Mutating a nanobody against a STAS/SEC14 domain-containing protein

The target is a STAS/SEC14 domain-containing protein from Hymenobacter.

Target sequence: MDTHVRLPAGDLWVRPEGYIHLMWNANSIDSSAAQNVFYKLLHLLQHTGHHKLLTDQRQRATATEEYMGWLLAIWLPQAAGVGGLTHVAIVLARPLELRLQAVDVCAQGMHHYGIHCEFFTTLEAAREWLQSPNSLA

Starting nanobody, numbered sequentially along the chain: EVQLVESGGGLVQPGGSLTLSCAASGFTISGYHMAWYRQAPGKKRELVAGISRTGNTIYMDSVKGRFTISRDNAKNSVYLQMNSLRAEDTAVYYCATPDEIPGLGGPVWGQGTLVTVSS

The two are predicted to dock like this:
């Protein structure tokens, strides 16, 4: 089992606690590179059977409107469906625009697919939430 | 000319309420995230509340449950309803776009409106 995947726009880990851990970097400004991270994430969700994601967005770059459109219309339905995604802990980026983008994506995930999102300023709090009894529903 | 103009500040007693308004001109707010910031004397400017282009909101912890940010895209305006005001809410309040507006070379800030909560 691949426990660490390093990609140009971010790193993915399959954590022994039963979630996928994504850490974005500044190359996420390249939409193609960012999309490749999302496709690999979908693959890991399917192959591990994990339903939980920790996404560390502290180094994430601003996304274009076209990229956000792709994420909401193409990736998110697949993540919710064949990916089985149910819970997302987000460690928020510092820039307000990026934080508000994350809030918008999470609102769509909850509204359309019942995906539970929570926002955090620290990695530790995000990990605790993902391992809490609330995340077993 | 691109402009944000705040209004509604003033003197209010602890426990009171105020509504701040922010009118935008020279651009349409519907495509942008909007925010309120504040700066108390001797302190750094801090985020109070943000509202996404689709109406989703975030708040600093100390104002959650007391303050409400809203937007009216038809009136090109953003609002901050402030309830249960406390002395520590005394500050100059600024409306802003949290990111650059294309073609303008930077974020847009208002000139601020003063809120004073007398103890």
């Amino acid at each position: 089992m691949d426990t660490h995947v390093r990609l140009p726009a971010g790193d993915l880990w399959v954590r022994p606690e039963g979630y996928i851990h994504l850490m974005w970097n500044a190359n996420s400004i390249d939409s193609s590179a960012a999309q490749n991270v999302f496709y690999k994430l979908l693959h890991l969700l399917q192959h591990t059977g994990h339903h939980k994601l920790l996404t560390d967005q502290r180094q994430r770059a601003t996304a274009t409107e076209e990229y956000m459109g792709w994420l909401l219309a193409i990736w998110l339905p697949q993540a919710a469906g064949v990916g089985g995604l149910t819970h997302v802990a987000i460690v928020l980026a510092r820039p307000l625009e990026l934080r508000l983008q994350a809030v918008d994506v999470c609102a769509q995930g909850m509204h359309h697919y019942g995906i539970h999102c929570e926002f955090f300023t620290t990695l530790e709090a995000a990990r605790e939430w993902l391992q809490s009894p609330n995340s077993l529903a | 000319e691109v402009q944000l103009v705040e209004s509604g500040g003033g003197l209010v007693q602890p426990g009171g309420s105020l509504t701040l308004s922010c009118a935008a001109s020279g651009f349409t707010i519907s495509g942008y995230h909007m925010a309120w910031y504040r700066q108390a004397p001797g302190k750094k400017r801090e985020l109070v509340a943000g509202i996404s282009r689709t109406g989703n909101t975030i708040y600093m912890d100390s104002v959650k449950g007391r303050f409400t940010i809203s937007r009216d895209n038809a009136k090109n305006s953003v609002y901050l309803q402030m309830n249960s005001l406390r002395a520590e809410d005394t500050a100059v309040y600024y409306c802003a776009t949290p990111d650059e507006i294309p073609g303008l070379g930077g974020p847009v800030w208002g000139q601020g409106t003063l809120v004073t909560v007398s103890s």

All structures and binding outcomes here are computed predictions, not measurements.

The first variant puts glutamine in place of the binder's His33, a CDR1 residue that rests against the target's Glu97 and Leu100. The mutation renders the nanobody a weaker predicted binder, so the starting design remains the running best. The variant cannot be placed reliably on the target, which leaves its contacts unknown. In these surroundings, flexible glutamine may fit less snugly than the histidine ring.

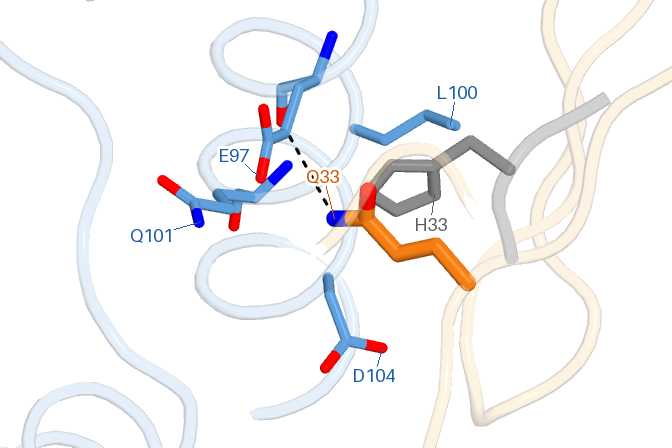
Glutamine in place of His33, with the old side chain gray, the new one orange, and target Glu97, Leu100, Gln101 and Asp104 blue. Each close-up shows one of several predicted models, with close polar atoms joined by dashes; the description keeps to bonds found in a majority of the models.

Next, threonine in place of His33 comes with methionine in place of Ile51, a CDR2 residue that only grazes target Leu100. The predicted outcome for engagement is a large loss, and neither mutation is kept. No dependable structure emerges. Threonine may be too short to reach histidine's partners, though methionine could also be responsible.

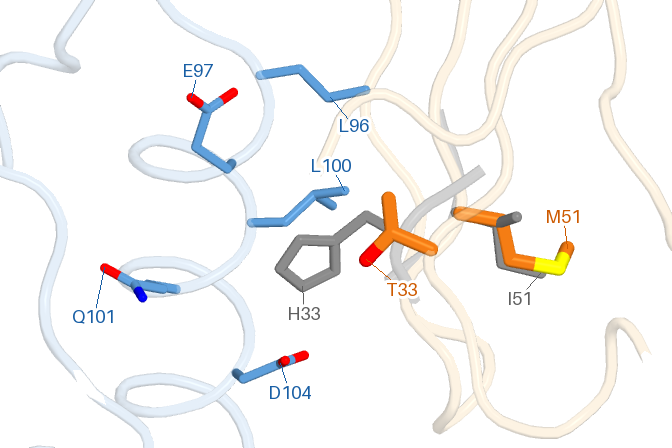
Threonine in place of His33 and methionine in place of Ile51, with target Leu96, Glu97 and Leu100.

In CDR3, arginine is tried in place of Pro98, which lies against target Leu96. Predicted affinity goes sharply down. The new contacts are uncertain, but a long, charged side chain is plausibly a poor neighbour for a nonpolar leucine.

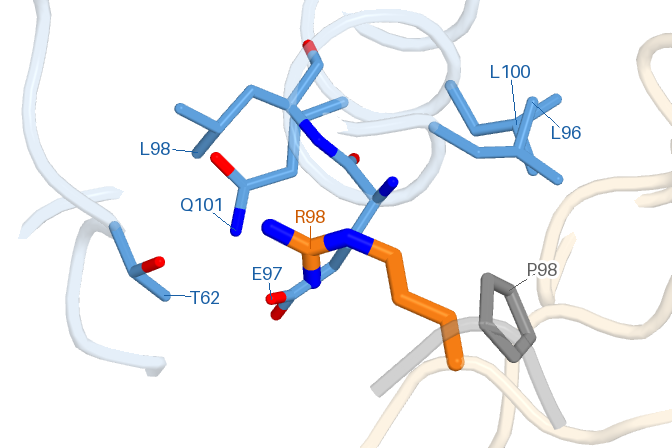
Arginine in place of Pro98, overlaid on the earlier pose with target Leu96, Glu97 and Leu100.

Another variant combines leucine in place of His33 with tyrosine in place of Asp99, a CDR3 residue that touches target Glu97 despite their shared negative charge. If the binder takes on both, its engagement is expected to be severely impaired. The binding geometry is unresolved. Removing a repulsion sounds helpful, but any benefit may be outweighed by tyrosine's bulk or the loss of a polar group at binder position 33.

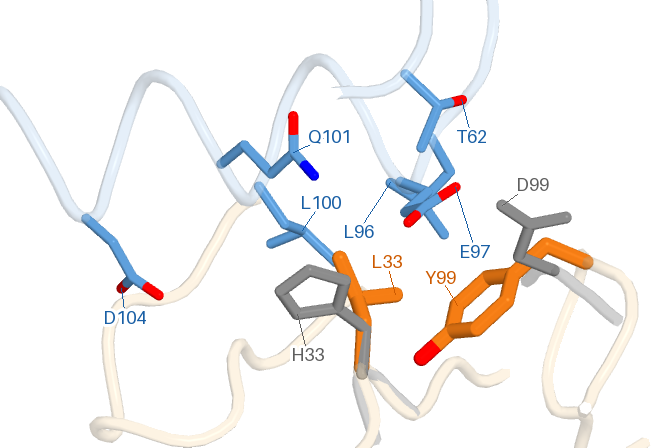
Leucine in place of His33 and tyrosine in place of Asp99, overlaid on the earlier pose with target Glu97 and Leu100.

Tyrosine in place of Asp99 is then paired with lysine in place of His33, again changing two neighbours of target Glu97. With these in place, the nanobody is predicted to bind far worse. Lysine could in principle pair with the glutamate, but no trustworthy structure supports that. Tyrosine is common to both losses, yet neither separates it from its companion mutation.

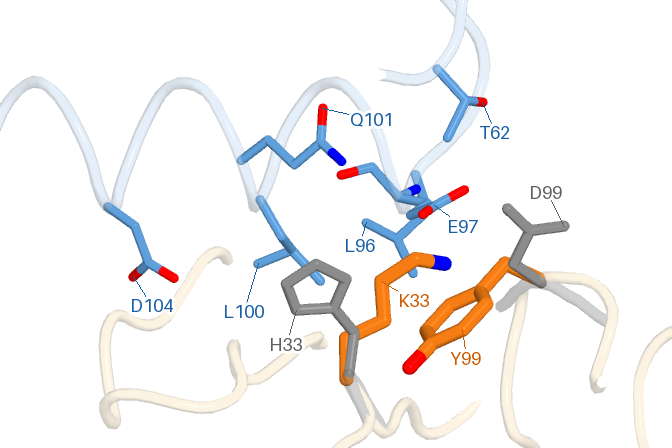
Lysine in place of His33 and tyrosine in place of Asp99, overlaid on the earlier pose with target Glu97 and Leu100.

In CDR2, serine goes in place of Asn56 and histidine in place of Ile58. The asparagine touches target Val103 and hydrogen-bonds to Asp104, while the isoleucine sits against target Leu96, Arg99 and Leu100. Checked in silico, the pair looks like a major downgrade. With no clear placement, the cause is conjecture: serine may fall short of the aspartate, and histidine may be too polar for the leucines.

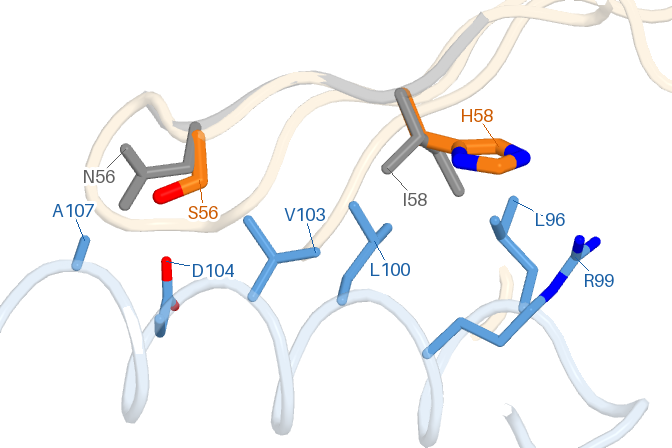
Serine in place of Asn56 and histidine in place of Ile58, overlaid on the earlier pose with target Leu96, Arg99, Leu100, Val103 and Asp104.

The next variant has glutamine in place of Arg53, a CDR2 residue that just brushes target Asp104. This renders the binder much less potent in prediction. The variant's contacts are undetermined, and the faint original contact does not explain so large an effect. Arginine might attract the acidic target surface from a distance or support its own loop.

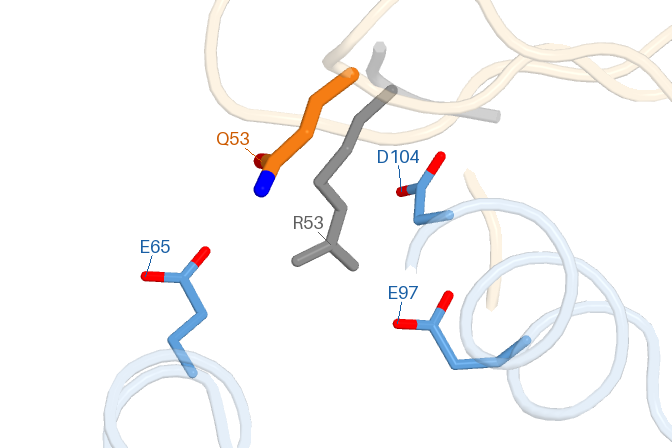
Glutamine in place of Arg53, with target Glu65, Glu97 and Asp104.

Leucine in place of Ser52 is tried with methionine in place of Pro98. The CDR2 serine touches target Leu100 and hydrogen-bonds to Asp104, and the proline meets target Leu96. The computed result is a heavy loss of engagement, with no settled arrangement of the complex. Leucine adds bulk and cannot make serine's hydrogen bond, a possible cause, although methionine may contribute.

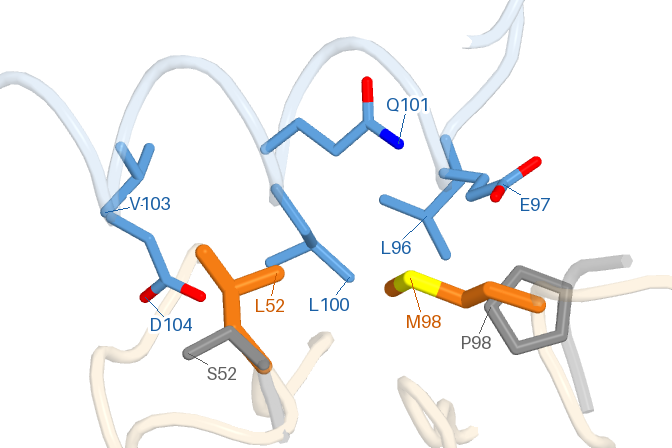
Leucine in place of Ser52 and methionine in place of Pro98, overlaid on the earlier pose with target Leu96, Leu100 and Asp104.

Arginine in place of Asn56, the partner of target Val103 and Asp104, comes with tryptophan in place of Thr57, a CDR2 neighbour with no lasting target contact. Modelled affinity falls steeply, and the new contacts cannot be assigned. Although arginine complements aspartate in charge, it may overshoot the spot that asparagine fills, or tryptophan may disturb the loop.

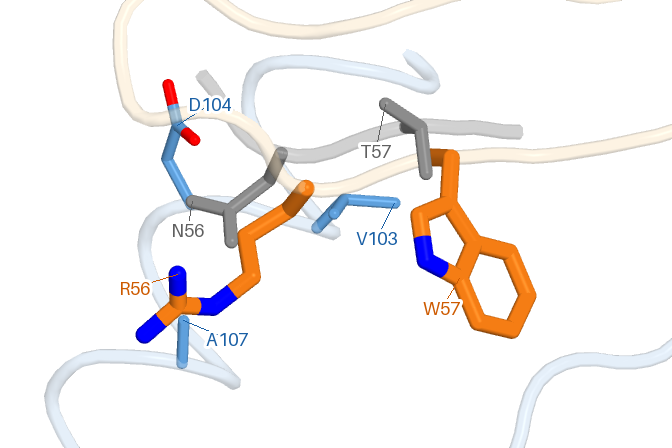
Arginine in place of Asn56 and tryptophan in place of Thr57, with target Val103, Asp104 and Ala107.

Still on the starting design, phenylalanine goes in place of Gly50 and tyrosine in place of Ser52. The CDR2 glycine skims target Leu100, and the serine contacts both that leucine and Asp104. With these mutations, predicted engagement is greatly impaired. No convincing complex forms in the model, perhaps because there is too little room for aromatic rings so near the target helix.

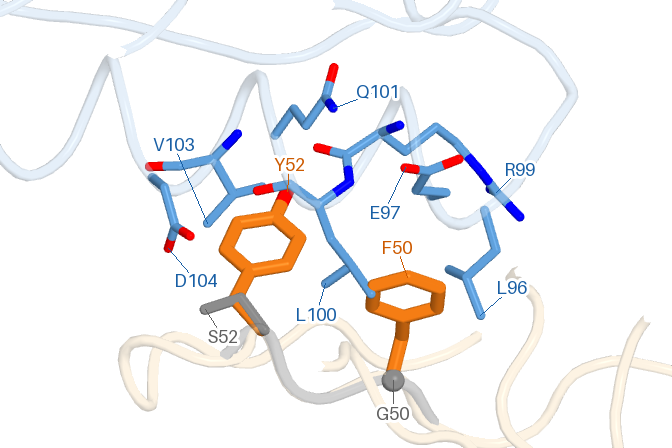
Phenylalanine in place of Gly50 and tyrosine in place of Ser52, overlaid on the earlier pose with target Leu100 and Asp104.

Leucine is now tried in place of Thr54, a CDR2 residue that touches target Asp104 and hydrogen-bonds to it. With leucine in place, the nanobody is predicted to bind better, and this variant becomes the running best. Leu54 still lies against the aspartate, but the hydrogen bond is gone. The contacts alone do not explain the gain. An exposed hydrogen bond competes with water and may be worth less here than the packing of a larger side chain.

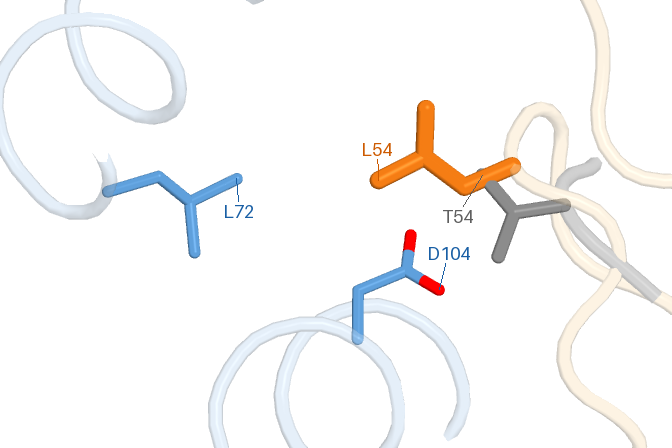
Leucine in place of Thr54, with target Leu72 and Asp104.

With Leu54 carried forward, phenylalanine in place of Gly50, at the edge of target Leu100, is paired with glycine in place of Ser52, the hydrogen-bond partner of target Asp104. In silico, this looks like a substantial downgrade from the running best. Its placement is unreliable. The ring may crowd the interface, or glycine may cost a useful bond and loosen the loop.

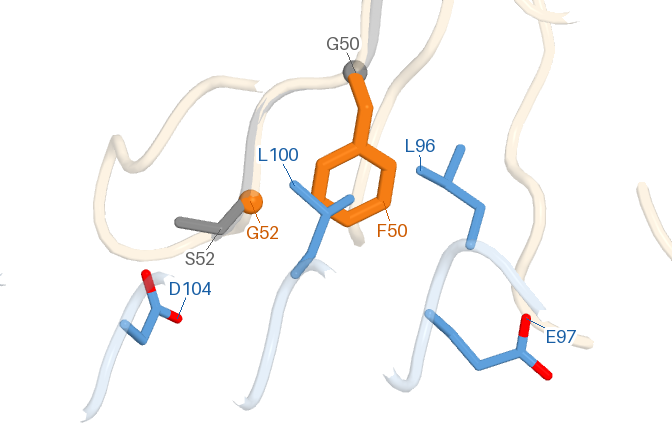
Phenylalanine in place of Gly50 and glycine in place of Ser52, overlaid on the earlier pose with target Leu96, Leu100 and Asp104.

Tyrosine in place of Ser52 is then tested alone, at the same contact with target Leu100 and Asp104. It makes predicted binding far weaker and is dropped. Although the new contacts are unknown, this mutation is enough for a large loss without phenylalanine. Every replacement of Ser52 so far fits the idea that the site needs a small side chain with a hydroxyl.

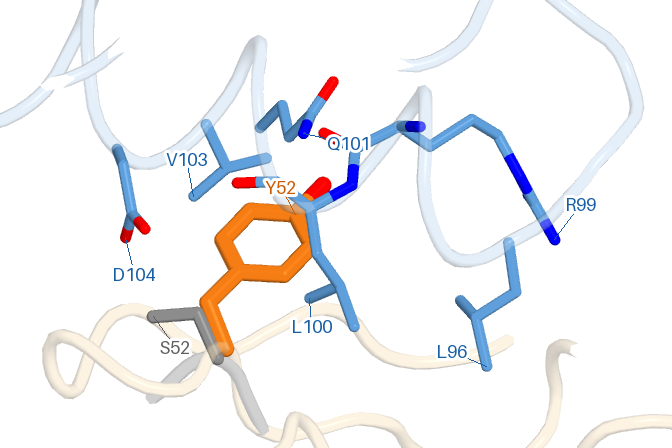
Tyrosine in place of Ser52, overlaid on the earlier pose with target Leu100, Val103 and Asp104.

Isoleucine in place of Asn56 comes next, with glycine in place of Asp99. The asparagine is a partner of target Val103 and Asp104, while the binder's aspartate hardly reaches target Glu97 in the running best. The modelled outcome is a large loss of engagement, without a credible structure. Isoleucine cannot supply asparagine's hydrogen bond, and glycine may make CDR3 too mobile, so either could be at fault.

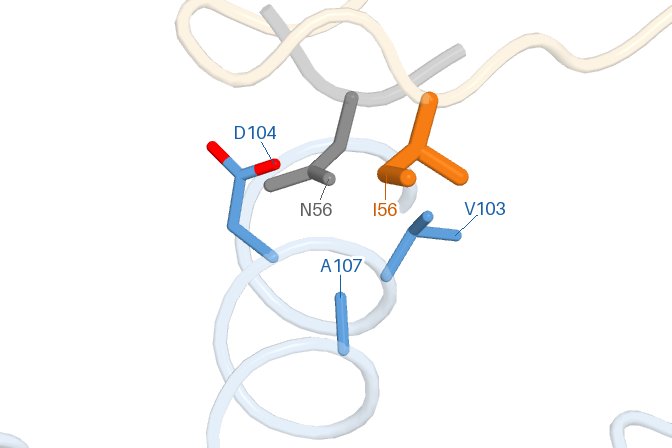
Isoleucine in place of Asn56, with target Val103, Asp104 and Ala107.

Another variant has valine in place of Leu54, which leans on target Asp104, and arginine in place of Ile58, which covers target Leu96, Arg99 and Leu100. Computed affinity drops far below the running best, so both mutations are discarded. The geometry is in doubt, but the new arginine may be repelled by target Arg99, and valine may give up some of leucine's reach.

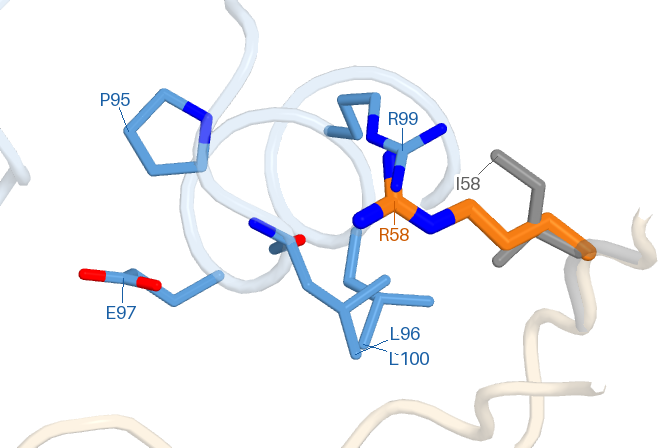
Arginine in place of Ile58, overlaid on the earlier pose with target Leu96, Arg99 and Leu100.

Glutamine in place of His33 returns, now with valine in place of Pro98. The histidine rests against target Glu97 and Leu100, and the proline against target Leu96. If the binder takes on both, its engagement is expected to be enhanced, and this variant becomes the running best. Gln33 keeps the contact with target Leu100 and hydrogen-bonds to the backbone of Glu97, while the binder's Val98 touches both Leu96 and Glu97. Glutamine alone fares worse on the starting design, so its value may depend on Val98 or Leu54. Valine is never tested alone, and the credit cannot be divided.

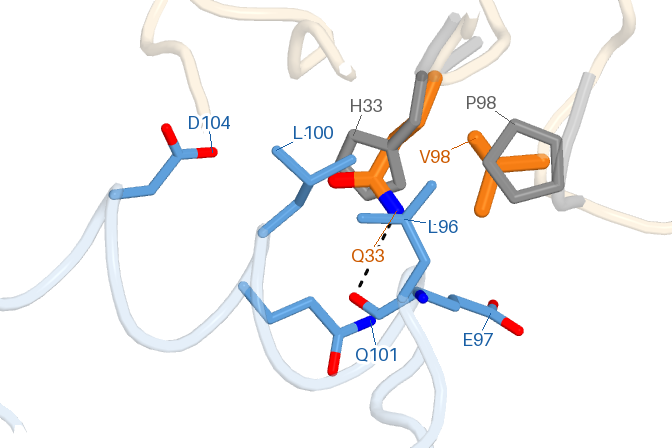
Glutamine in place of His33 and valine in place of Pro98, with target Leu96, Glu97 and Leu100.

The best design overall carries Gln33, Leu54 and Val98. It is predicted to bind far better than the start, with moderate confidence in the modelled interface.

Final sequence: EVQLVESGGGLVQPGGSLTLSCAASGFTISGYQMAWYRQAPGKKRELVAGISRLGNTIYMDSVKGRFTISRDNAKNSVYLQMNSLRAEDTAVYYCATVDEIPGLGGPVWGQGTLVTVSS

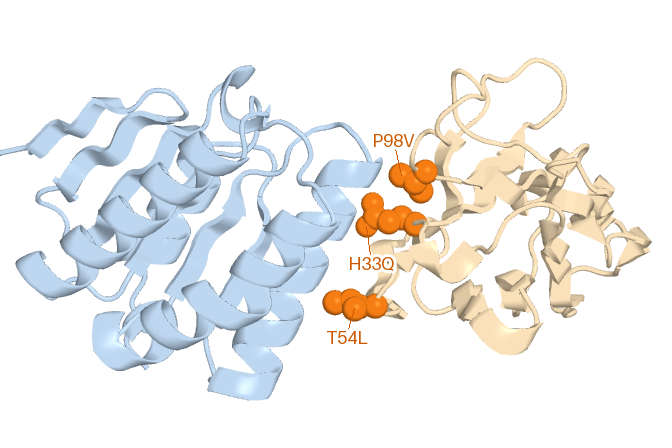
The whole final complex, with the target pale blue, the binder pale orange and the side chains that differ from the start as orange spheres.

The predictions favor a binder that covers the target's helical Leu96, Leu100 and Val103 while offering hydrogen bonds to Asp104 and the backbone of Glu97. Medium-sized nonpolar side chains supply much of the cover: framework Leu47 and CDR3 Val98 meet target Leu96, and Ile58 now meets target Arg99, Leu100 and Val103. Around target Asp104, the favored binder residues are small, polar Ser52 and Asn56 for hydrogen bonding, Leu54 for packing, and Arg53 retained nearby. Gln33 supplies the backbone hydrogen bond, but is favored only in the design that also has Val98 and Leu54.

The predictions argue against tyrosine at binder position 52, arginine at 98 and glutamine at 53. More tentatively, because the evidence comes from paired mutations, they disfavor an aromatic ring at 50, replacing Asn56, and polar or charged residues at 58. The binder's Asp99 remains close to the like charge of target Glu97, yet no variant that replaces it improves predicted binding.